The surface this binder covered ran from a loop near the target's N-terminus, along a strand and across neighbouring helices, mixing greasy patches with charged side chains. The target was a RelE/ParE family toxin from a type II toxin-antitoxin system in Cytophagales, and the binder was an antibody Fv. Every structure and binding effect described here was computed, not measured.

Target sequence: MIVARVIWTEEAFVDLECIHEFIAQHSPKNAHQIIQNILSRTHQLEEFPQSGAIEQTLVKRNQEYRYLVEGNYKIIYSYHAQIQTVYIKVIFDTRSDPEELLKVT

Starting binder: VH: EVQLVESGGGLVQPGGSLRLSCAASGFKFRRYSIHWVRQAPGKGLEWVASILSFVDDKYYADSVKGRFTISADTSKNTAYLQMNSLRAEDTAVYYCARLLHMEVPGIDLAYWGQGTLVTVSS VL: DIQMTQSPSSLSASVGDRVTITCRASQSISNWLAWYQQKPGKAPKLLIYSASTLQSGVPSRFSGSRSGTDFTLTISSLQPEDFATYYCQQRGNPTTSITTFGQGTKVEIK

The predicted pose of the binder on its target:
Amino acid sequence: MIVARVIWTEEAFVDLECIHEFIAQHSPKNAHQIIQNILSRTHQLEEFPQSGAIEQTLVKRNQEYRYLVEGNYKIIYSYHAQIQTVYIKVIFDTRSDPEELLKVT
Amino acid sequence: EVQLVESGGGLVQPGGSLRLSCAASGFKFRRYSIHWVRQAPGKGLEWVASILSFVDDKYYADSVKGRFTISADTSKNTAYLQMNSLRAEDTAVYYCARLLHMEVPGIDLAYWGQGTLVTVSS
Amino acid sequence: DIQMTQSPSSLSASVGDRVTITCRASQSISNWLAWYQQKPGKAPKLLIYSASTLQSGVPSRFSGSRSGTDFTLTISSLQPEDFATYYCQQRGNPTTSITTFGQGTKVEIK
């Protein structure tokens, strides 16, 4: 069975921090819960790194990007099978402009 | 450069309390789990507790639950281990350590402090 | 709770020997195992993570492997600086932070 490591990029962790800060201005409890839900959602990628849907806005890239959905957020990741590693690239608010995903590097 | 420096060890009687500090520098403190690992004289390594201060996630070994409290002050880049109801078997060198990667959860402790000795004796 | 059984508890070897140290998990832990080296009076040093990935700066004579719940650290040709105590560490359930170390293996000069 495949078991992958799940490593957060600095950019993705900055996204988490921004989400937390924004929500915590009005509800620290809700901010904590949302971040926990996002972190928990990514654990499935350890056993099932290809379980996310393909991110169609990024199909022209050399790297295949996939996503999971948690609440209002898409968790954009790439899976690198040769080293059995998932990189969490971006946490995207689905209520935002989808063209912002084109900034993923 | 990543640095971790433990302090606060010393001699304490059974039933007493002690607070250890782990002062961190050279990295974004909120983004990495900080772990306490102890080693009794002549014995092996035992994980004690961990914290990810960004979300205040705390975990404890069964041997210390209810007696030890891990915490952090992100403004000072410092983690703490409050040890209460100390027992002779808590005598050890206490290390703090940081993960290799921004991994949640992770176990790979790549950066370690020098350790601080806690002695619990009558 | 997952138990780690590390063996042997100690061994004597000569420079140039092939040394093998084993950790067995009481249940599946996938590849979530690390190996550490510790010299007296010093903090542990990470050697290998994810069962077989060599940490940066660690000599290539160190390697790790997995067979089911059995994990092996191998030193292909023991050097004088390799006399130390070695520990495995596991996370167990990939959704928790609970971790345990093996009991340690002391490698001594023959």
């Amino acid at each position: 069975m495949i078991v992958a490591r799940v490593i957060w990029t600095e950019e993705a962790f900055v996204d988490l921090e921004c989400i937390h800060e924004f929500i915590a201005q009005h509800s620290p409890k809700n901010a904590h819960q949302i971040i926990q839900n996002i972190l928990s959602r990514t654990h499935q990628l350890e056993e099932f790194p290809q379980s996310g849907a393909i991110e169609q806005t990024l199909v022209k890239r050399n790297q295949e990007y996939r996503y999971l959905v948690e609440g209002n957020y898409k968790i954009i990741y790439s899976y690198h099978a040769q080293i059995q590693t998932v990189y969490i690239k971006v946490i995207f608010d689905t209520r935002s402009d989808p063209e912002e995903l084109l900034k993923v590097t | 450069e990543v640095q971790l420096v433990e302090s606060g060890g010393g001699l304490v009687q059974p039933g007493g309390s002690l607070r250890l500090s782990c002062a961190a520098s050279g990295f974004k403190f909120r983004r990495y789990s900080i772990h306490w690992v102890r080693q009794a004289p002549g014995k092996g390594l035992e994980w004690v507790a961990s914290i990810l201060s960004f979300v205040d996630d705390k975990y404890y070994a069964d041997s210390v639950k209810g007696r030890f409290t891990i915490s952090a002050d992100t403004s000072k880049n410092t983690a703490y281990l409050q040890m209460n109801s100390l027992r002779a078997e808590d005598t050890a060198v206490y290390y703090c350590a940081r993960l290799l990667h921004m991994e949640v959860p992770g176990i790979d402790l790549a950066y370690w402090g020098q350790g601080t000795l806690v002695t619990v004796s009558s | 709770d997952i138990q780690m059984t590390q063996s042997p508890s100690s061994l004597s070897a000569s420079v140039g020997d092939r040394v093998t140290i084993t950790c067995r998990a009481s249940q599946s832990i996938s590849n979530w195992l690390a190996w550490y080296q510790q010299k007296p009076g010093k903090a542990p040093k990470l050697l290998i993570y994810s069962a077989s990935t060599l940490q940066s700066g660690v000599p290539s004579r160190f390697s790790g492997s997995r067979s089911g719940t059995d994990f092996t650290l191998t030193i292909s040709s023991l050097q004088p600086e390799d006399f130390a105590t070695y520990y495995c560490q596991q996370r167990g359930n990939p959704t928790t932070s609970i971790t345990t170390f093996g009991q340690g293996t002391k490698v001594e000069i023959k």

Residues are numbered sequentially along each chain, not by an antibody scheme, and binder residues are marked heavy or light. Each step made one mutation in the reference, the best design up to that point.

## Step 1: heavy Phe54Gly

The predicted affinity conferred by heavy Phe54Gly trailed far behind that of the reference, still the starting design. In CDR-H2, the phenylalanine had rested against the target's Phe13, Leu16, Glu17, His20 and Ile35. The variant could not be placed on the target with confidence. Glycine has no side chain, so it probably left this largely hydrophobic patch uncovered.

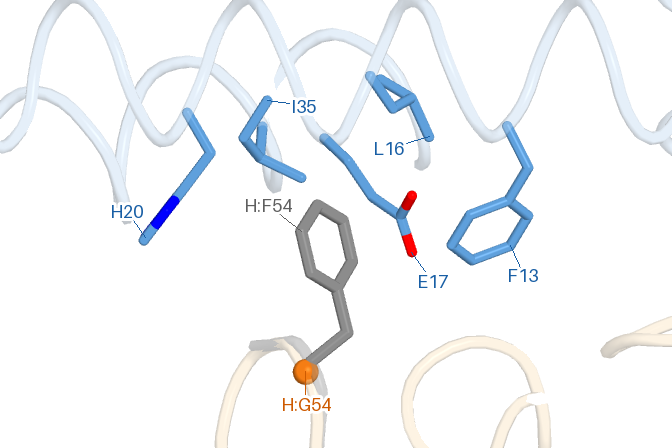
Heavy Phe54Gly laid onto the reference pose, with the old side chain in gray, the new residue in orange and the target's Phe13, Leu16, Glu17, His20 and Ile35 in blue. The close-ups each come from a single predicted structure, whose polar contacts are dashed; the discussion ignores those that don't recur across predictions.

## Step 2: heavy His101Trp

The heavy His101Trp variant lost a great deal of predicted affinity. The histidine, in CDR-H3, had leaned on Ile7 of the target's strand, and with tryptophan no reliable pose emerged. Isoleucine is normally a good partner for an aromatic ring, so the likelier trouble was a lack of room for the larger indole.

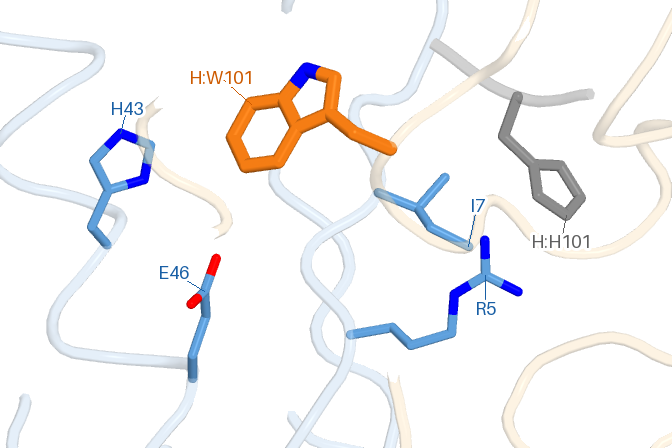
Heavy His101Trp laid onto the reference pose, near the target's Arg5, Ile7, His43 and Glu46.

## Step 3: heavy Val104Ile

In silico, the heavy Val104Ile variant's affinity declined sharply relative to the reference. This CDR-H3 valine had only grazed the target's His43, yet one extra carbon left the binding mode uncertain. The contacts did not explain so large an effect.

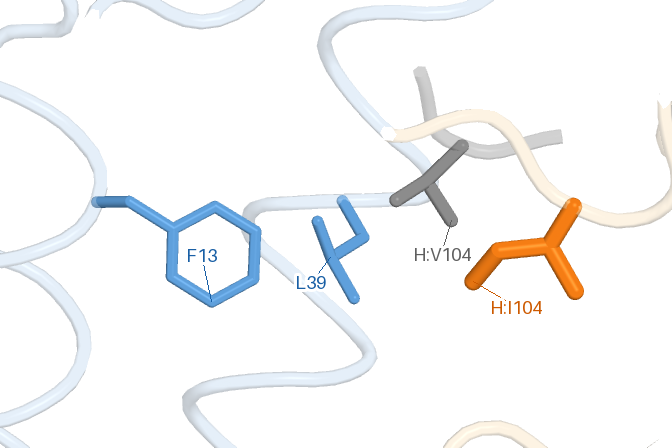
Heavy Val104Ile laid onto the reference pose, with the target's Phe13 and Leu39.

## Step 4: light Ser30Val

Carrying light Ser30Val, the binder was predicted to bind much like the reference. Serine and valine both sat against the target's Val3 from CDR-L1. Trading a hydroxyl for a greasier group apparently added little to that contact, and the serine stayed.

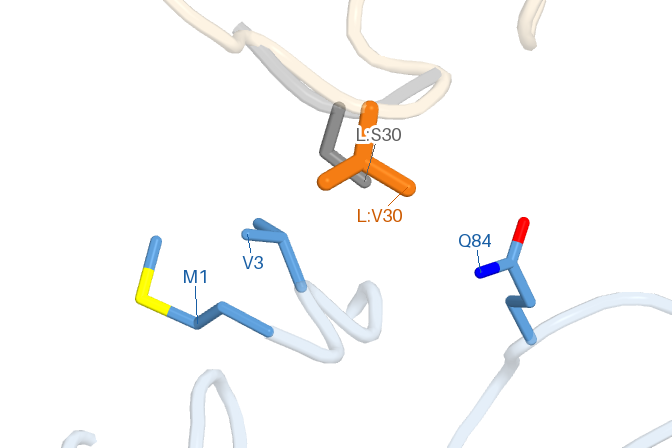
Light Ser30Val, with the old binder laid onto the new pose, beside the target's Met1, Val3 and Gln84.

## Step 5: light Ser50Lys

What light Ser50Lys produced in the model was weaker binding. The serine, in CDR-L2, had been hydrogen-bonded to the target's Arg5, while the lysine variant had no trustworthy pose. Swapping a small hydroxyl for a long, positive side chain next to an arginine plausibly cost that bond and added repulsion.

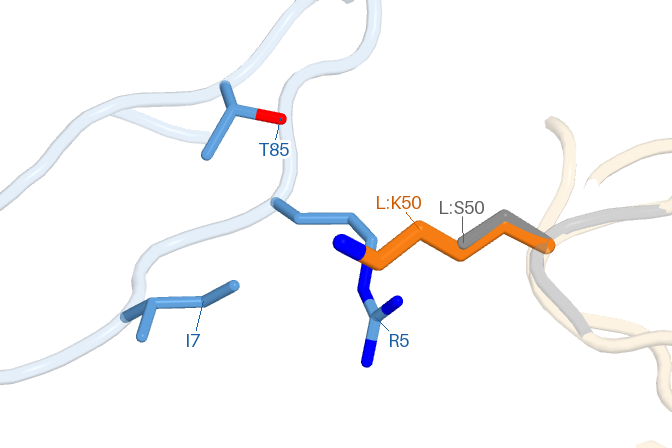
Light Ser50Lys laid onto the reference pose, near the target's Arg5, Ile7 and Thr85.

## Step 6: light Arg91Ser

The computed affinity conferred by light Arg91Ser fell far short of the reference's. From CDR-L3, the arginine had formed a salt bridge with the target's Glu46, and without it the complex could not be modelled confidently. Serine has neither the charge nor the reach to stand in, which suggested that this pairing helped anchor the light chain.

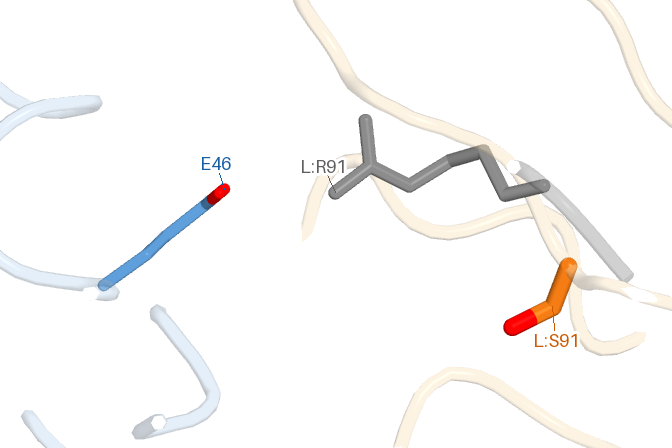
Light Arg91Ser laid onto the reference pose, opposite the target's Glu46.

## Step 7: light Trp32His

The light Trp32His variant gained predicted affinity. For all its bulk, the CDR-L1 tryptophan had merely brushed the target's Val3, Ala4 and Glu46. Histidine settled against Val3 and Arg5, perhaps because a smaller ring could nestle closer to the start of the strand. This variant became the reference.

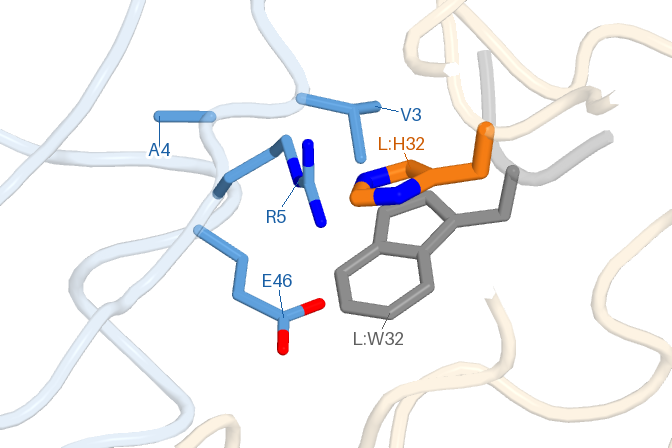
Light Trp32His among the target's Val3, Ala4, Arg5 and Glu46.

## Step 8: heavy Pro105Tyr

In silico, the heavy Pro105Tyr variant's affinity improved over the reference. Proline, in CDR-H3, had made only glancing contact with the target's His43 and Glu46, whereas tyrosine lay against His43. Nearby, heavy Met102 picked up a contact with the target's Thr9. The longer aromatic side chain probably helped by reaching the histidine, though removing proline may also have relaxed the loop. The mutation was carried forward.

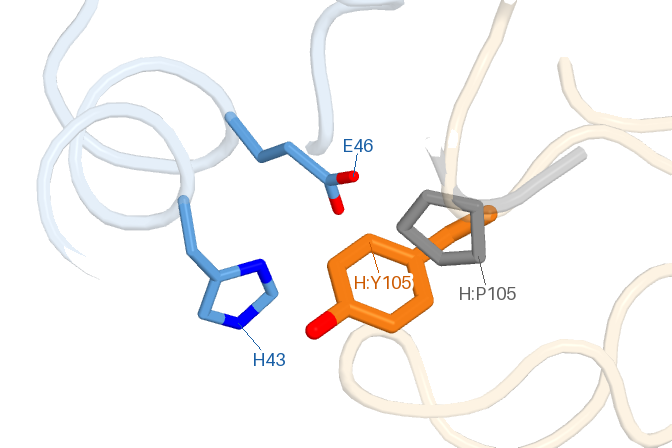
Heavy Pro105Tyr beside the target's His43 and Glu46.

## Step 9: heavy His101Gln

Carrying heavy His101Gln, the binder was expected to bind about as well as the reference. Glutamine kept the histidine's contact with the target's Ile7, while heavy Glu103 came close to the like-charged Glu46 of the target. Together with the tryptophan result, this suggested that moderate size mattered more here than having a ring. The histidine was retained.

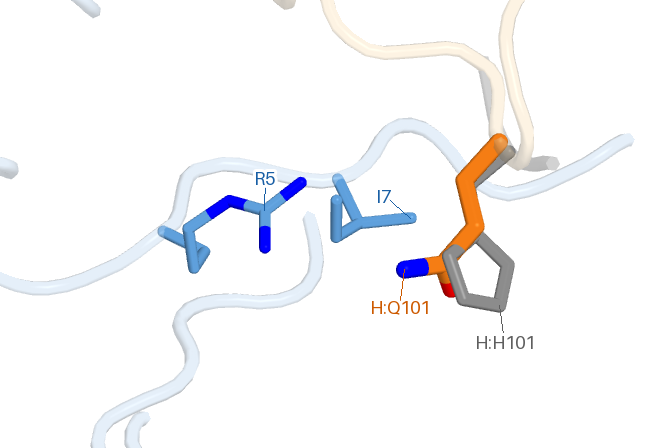
Heavy His101Gln next to the target's Arg5 and Ile7.

## Step 10: heavy Glu103Gly

What heavy Glu103Gly produced was far weaker predicted binding. This CDR-H3 glutamate had both lain along the target's Arg5 and formed a salt bridge with it. The glycine variant found no dependable pose. Losing the charge pair and the packing together was the likely cause, possibly compounded by a floppier loop.

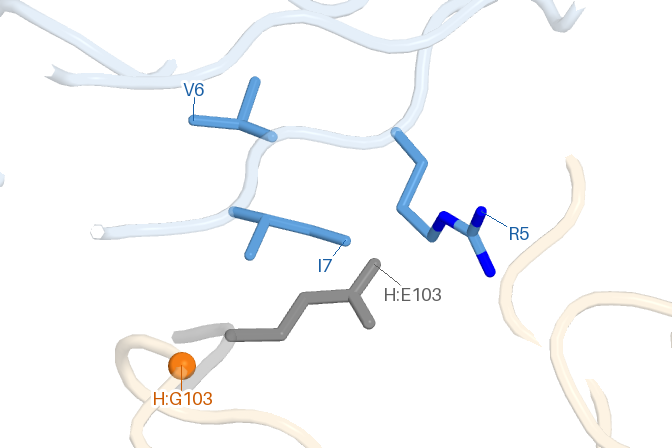
Heavy Glu103Gly by the target's Arg5, Val6 and Ile7.

## Step 11: heavy Arg30Tyr

The modelled affinity conferred by heavy Arg30Tyr roughly equalled that of the reference. In the reference, this CDR-H1 arginine formed a salt bridge with the target's Glu17. Tyrosine hydrogen-bonded to the same glutamate and rested against it, which seemed a fair exchange for the charge pair. The arginine remained.

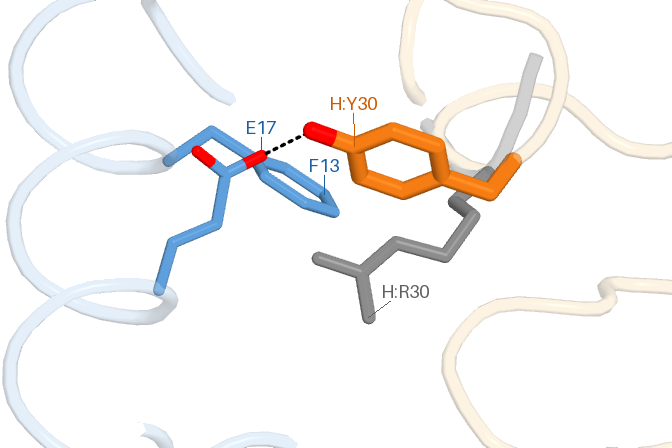
Heavy Arg30Tyr near the target's Phe13 and Glu17.

## Step 12: heavy Val55Trp

The heavy Val55Trp variant lost affinity in the prediction. Valine, in CDR-H2, had been touching the target's Leu39. Tryptophan spread over Leu16, Ile35 and Leu39 and made a backbone hydrogen bond with the target's Gln36. Those contacts looked favorable and did not account for the decline, a reminder that touching more of the target need not mean a better design.

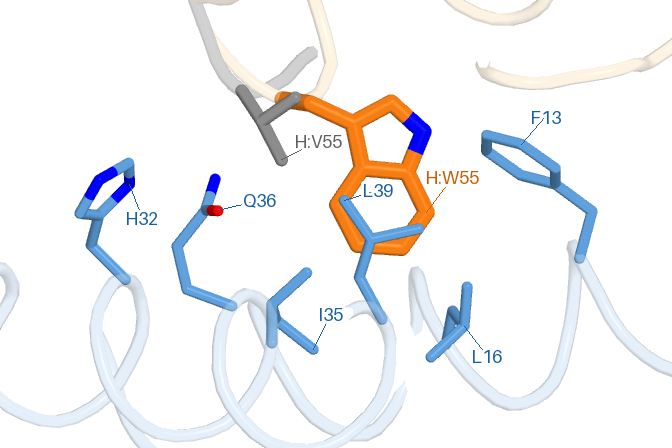
Heavy Val55Trp with the target's Phe13, Leu16, His32, Ile35, Gln36 and Leu39.

## Step 13: light Asn31Leu

In silico, the light Asn31Leu variant's affinity rose above the reference's. The CDR-L1 asparagine had offered a hydrogen bond to the target's Gln84. Leucine gave that up and fitted against Ala4, Arg5 and Gln84. Arginine and glutamine have nonpolar stems, and covering them was probably worth more than a bond that water could also supply. The leucine joined the reference.

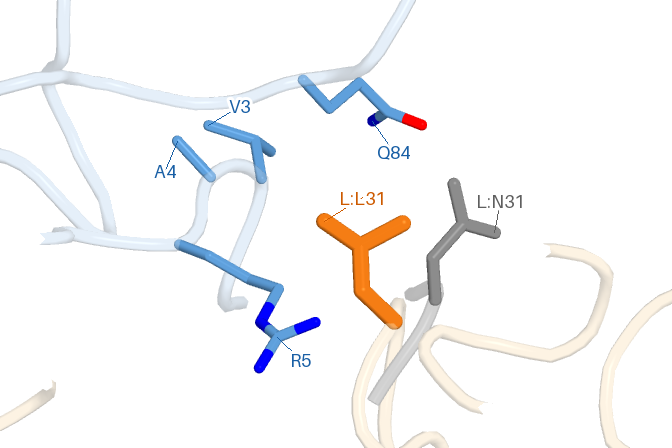
Light Asn31Leu against the target's Val3, Ala4, Arg5 and Gln84.

## Step 14: light Ile29Phe

Carrying light Ile29Phe, the binder was predicted to bind better than the reference. The CDR-L1 isoleucine had made no consistent contact with the target. Phenylalanine met the target's Ile2, and the two residues' backbones formed a hydrogen bond. Since any side chain leaves that backbone chemistry available, the ring may have helped by repositioning the loop. Heavy Glu103 also moved near the target's Glu46, an unfavorable pairing that was apparently outweighed. The mutation was kept.

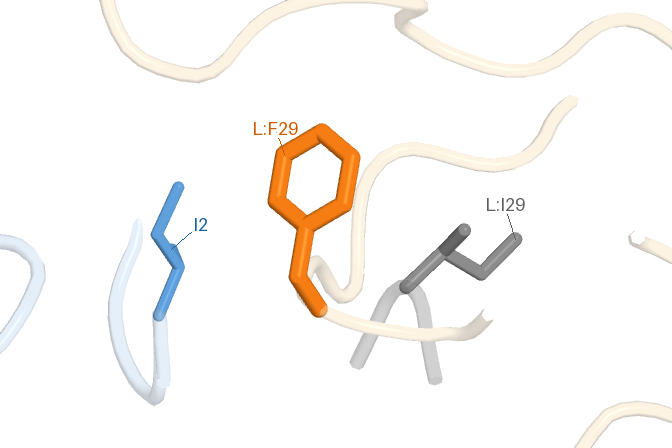
Light Ile29Phe alongside the target's Ile2.

## Step 15: heavy Tyr105Pro

What heavy Tyr105Pro produced, by computation, was weaker binding. Restoring the original proline turned the tyrosine's contact with the target's His43 back into a light touch on His43 and Glu46. Heavy Met102 let go of the target's Thr9, and light Phe29 lost its backbone bond to Ile2. Heavy Glu103 drew away from the target's Glu46, but that relief did not compensate. The tyrosine, which stayed, seemed to steady the interface beyond its own contact.

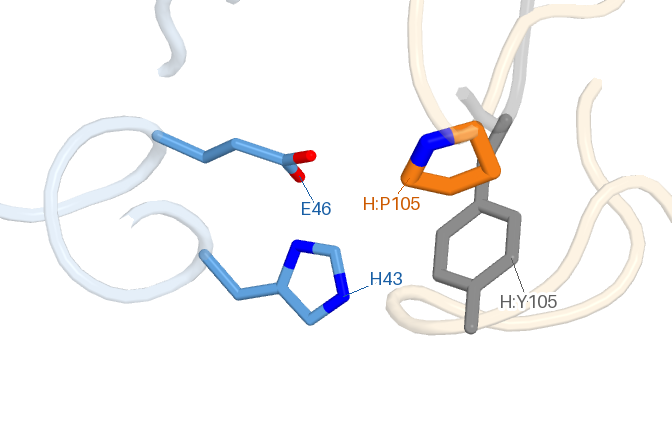
Heavy Tyr105Pro facing the target's His43 and Glu46.

## Step 16: light Leu31Gly

The predicted affinity conferred by light Leu31Gly trailed that of the reference. Leucine had by now been covering the target's Val3, Ala4, Arg5 and Gln84, and glycine held on to none of them. Light His32 gained a contact with Val3, and heavy Glu103 left the vicinity of Glu46. However, heavy Met102 lost the target's Thr9, and light Phe29 lost its backbone bond to Ile2. With both asparagine and glycine faring worse than leucine, nonpolar bulk appeared to be what counted, and the leucine was retained.

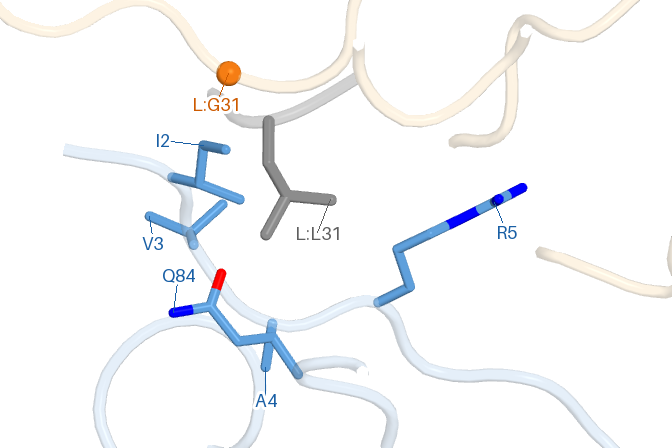
Light Leu31Gly near the target's Ile2, Val3, Ala4, Arg5 and Gln84.

## What the target wanted

The best design overall came from step 14, combining heavy Pro105Tyr with light Ile29Phe/Asn31Leu/Trp32His. It had a confidently modelled interface and was predicted to bind far better than the starting design.

Final binder: VH: EVQLVESGGGLVQPGGSLRLSCAASGFKFRRYSIHWVRQAPGKGLEWVASILSFVDDKYYADSVKGRFTISADTSKNTAYLQMNSLRAEDTAVYYCARLLHMEVYGIDLAYWGQGTLVTVSS VL: DIQMTQSPSSLSASVGDRVTITCRASQSFSLHLAWYQQKPGKAPKLLIYSASTLQSGVPSRFSGSRSGTDFTLTISSLQPEDFATYYCQQRGNPTTSITTFGQGTKVEIK

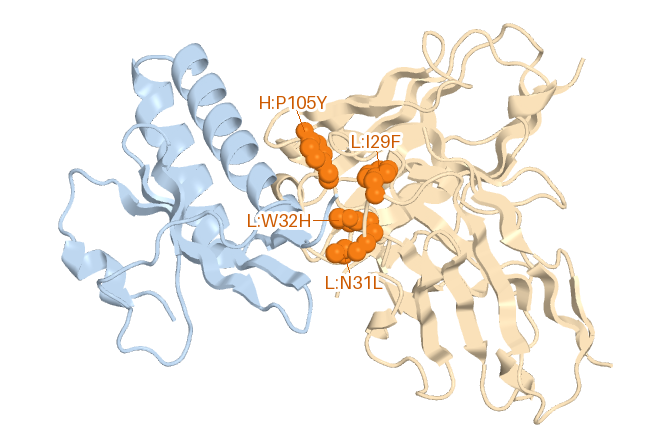
The whole final complex, with the target in pale blue, the binder in pale orange and the side chains that differ from the start as orange spheres.

The predictions favored meeting the target's charges with complementary partners. Its Arg5 was held by acidic heavy Glu103 and Asp108 and the small hydroxyl of light Ser50, and its Glu46 by light Arg91. Its Glu10 and Glu17 paired with heavy Arg31, while heavy position 30 could address Glu17 with either arginine or tyrosine. Heavy Asp108 and Arg31 were never mutated, nor was heavy Met102, which bonded to the backbone of the target's Trp8, so their importance rested on contacts alone.

For packing, the predictions favored aromatics at heavy 54, over the target's Phe13, Leu16 and Ile35, and at heavy 105, against its His43. The target's N-terminal stretch was best served by phenylalanine at light 29, leucine at light 31 and a compact histidine at light 32, with serine or valine equally acceptable at light 30. Its Ile7 suited a medium-sized histidine or glutamine at heavy 101.

They argued against trimming heavy Phe54, heavy Glu103, light Leu31 or light Arg91, returning proline to heavy 105, or placing a lysine beside the target's Arg5. They also disfavored extra bulk at heavy 55, 101 and 104, where even valine to isoleucine at the last of these was predicted to be costly.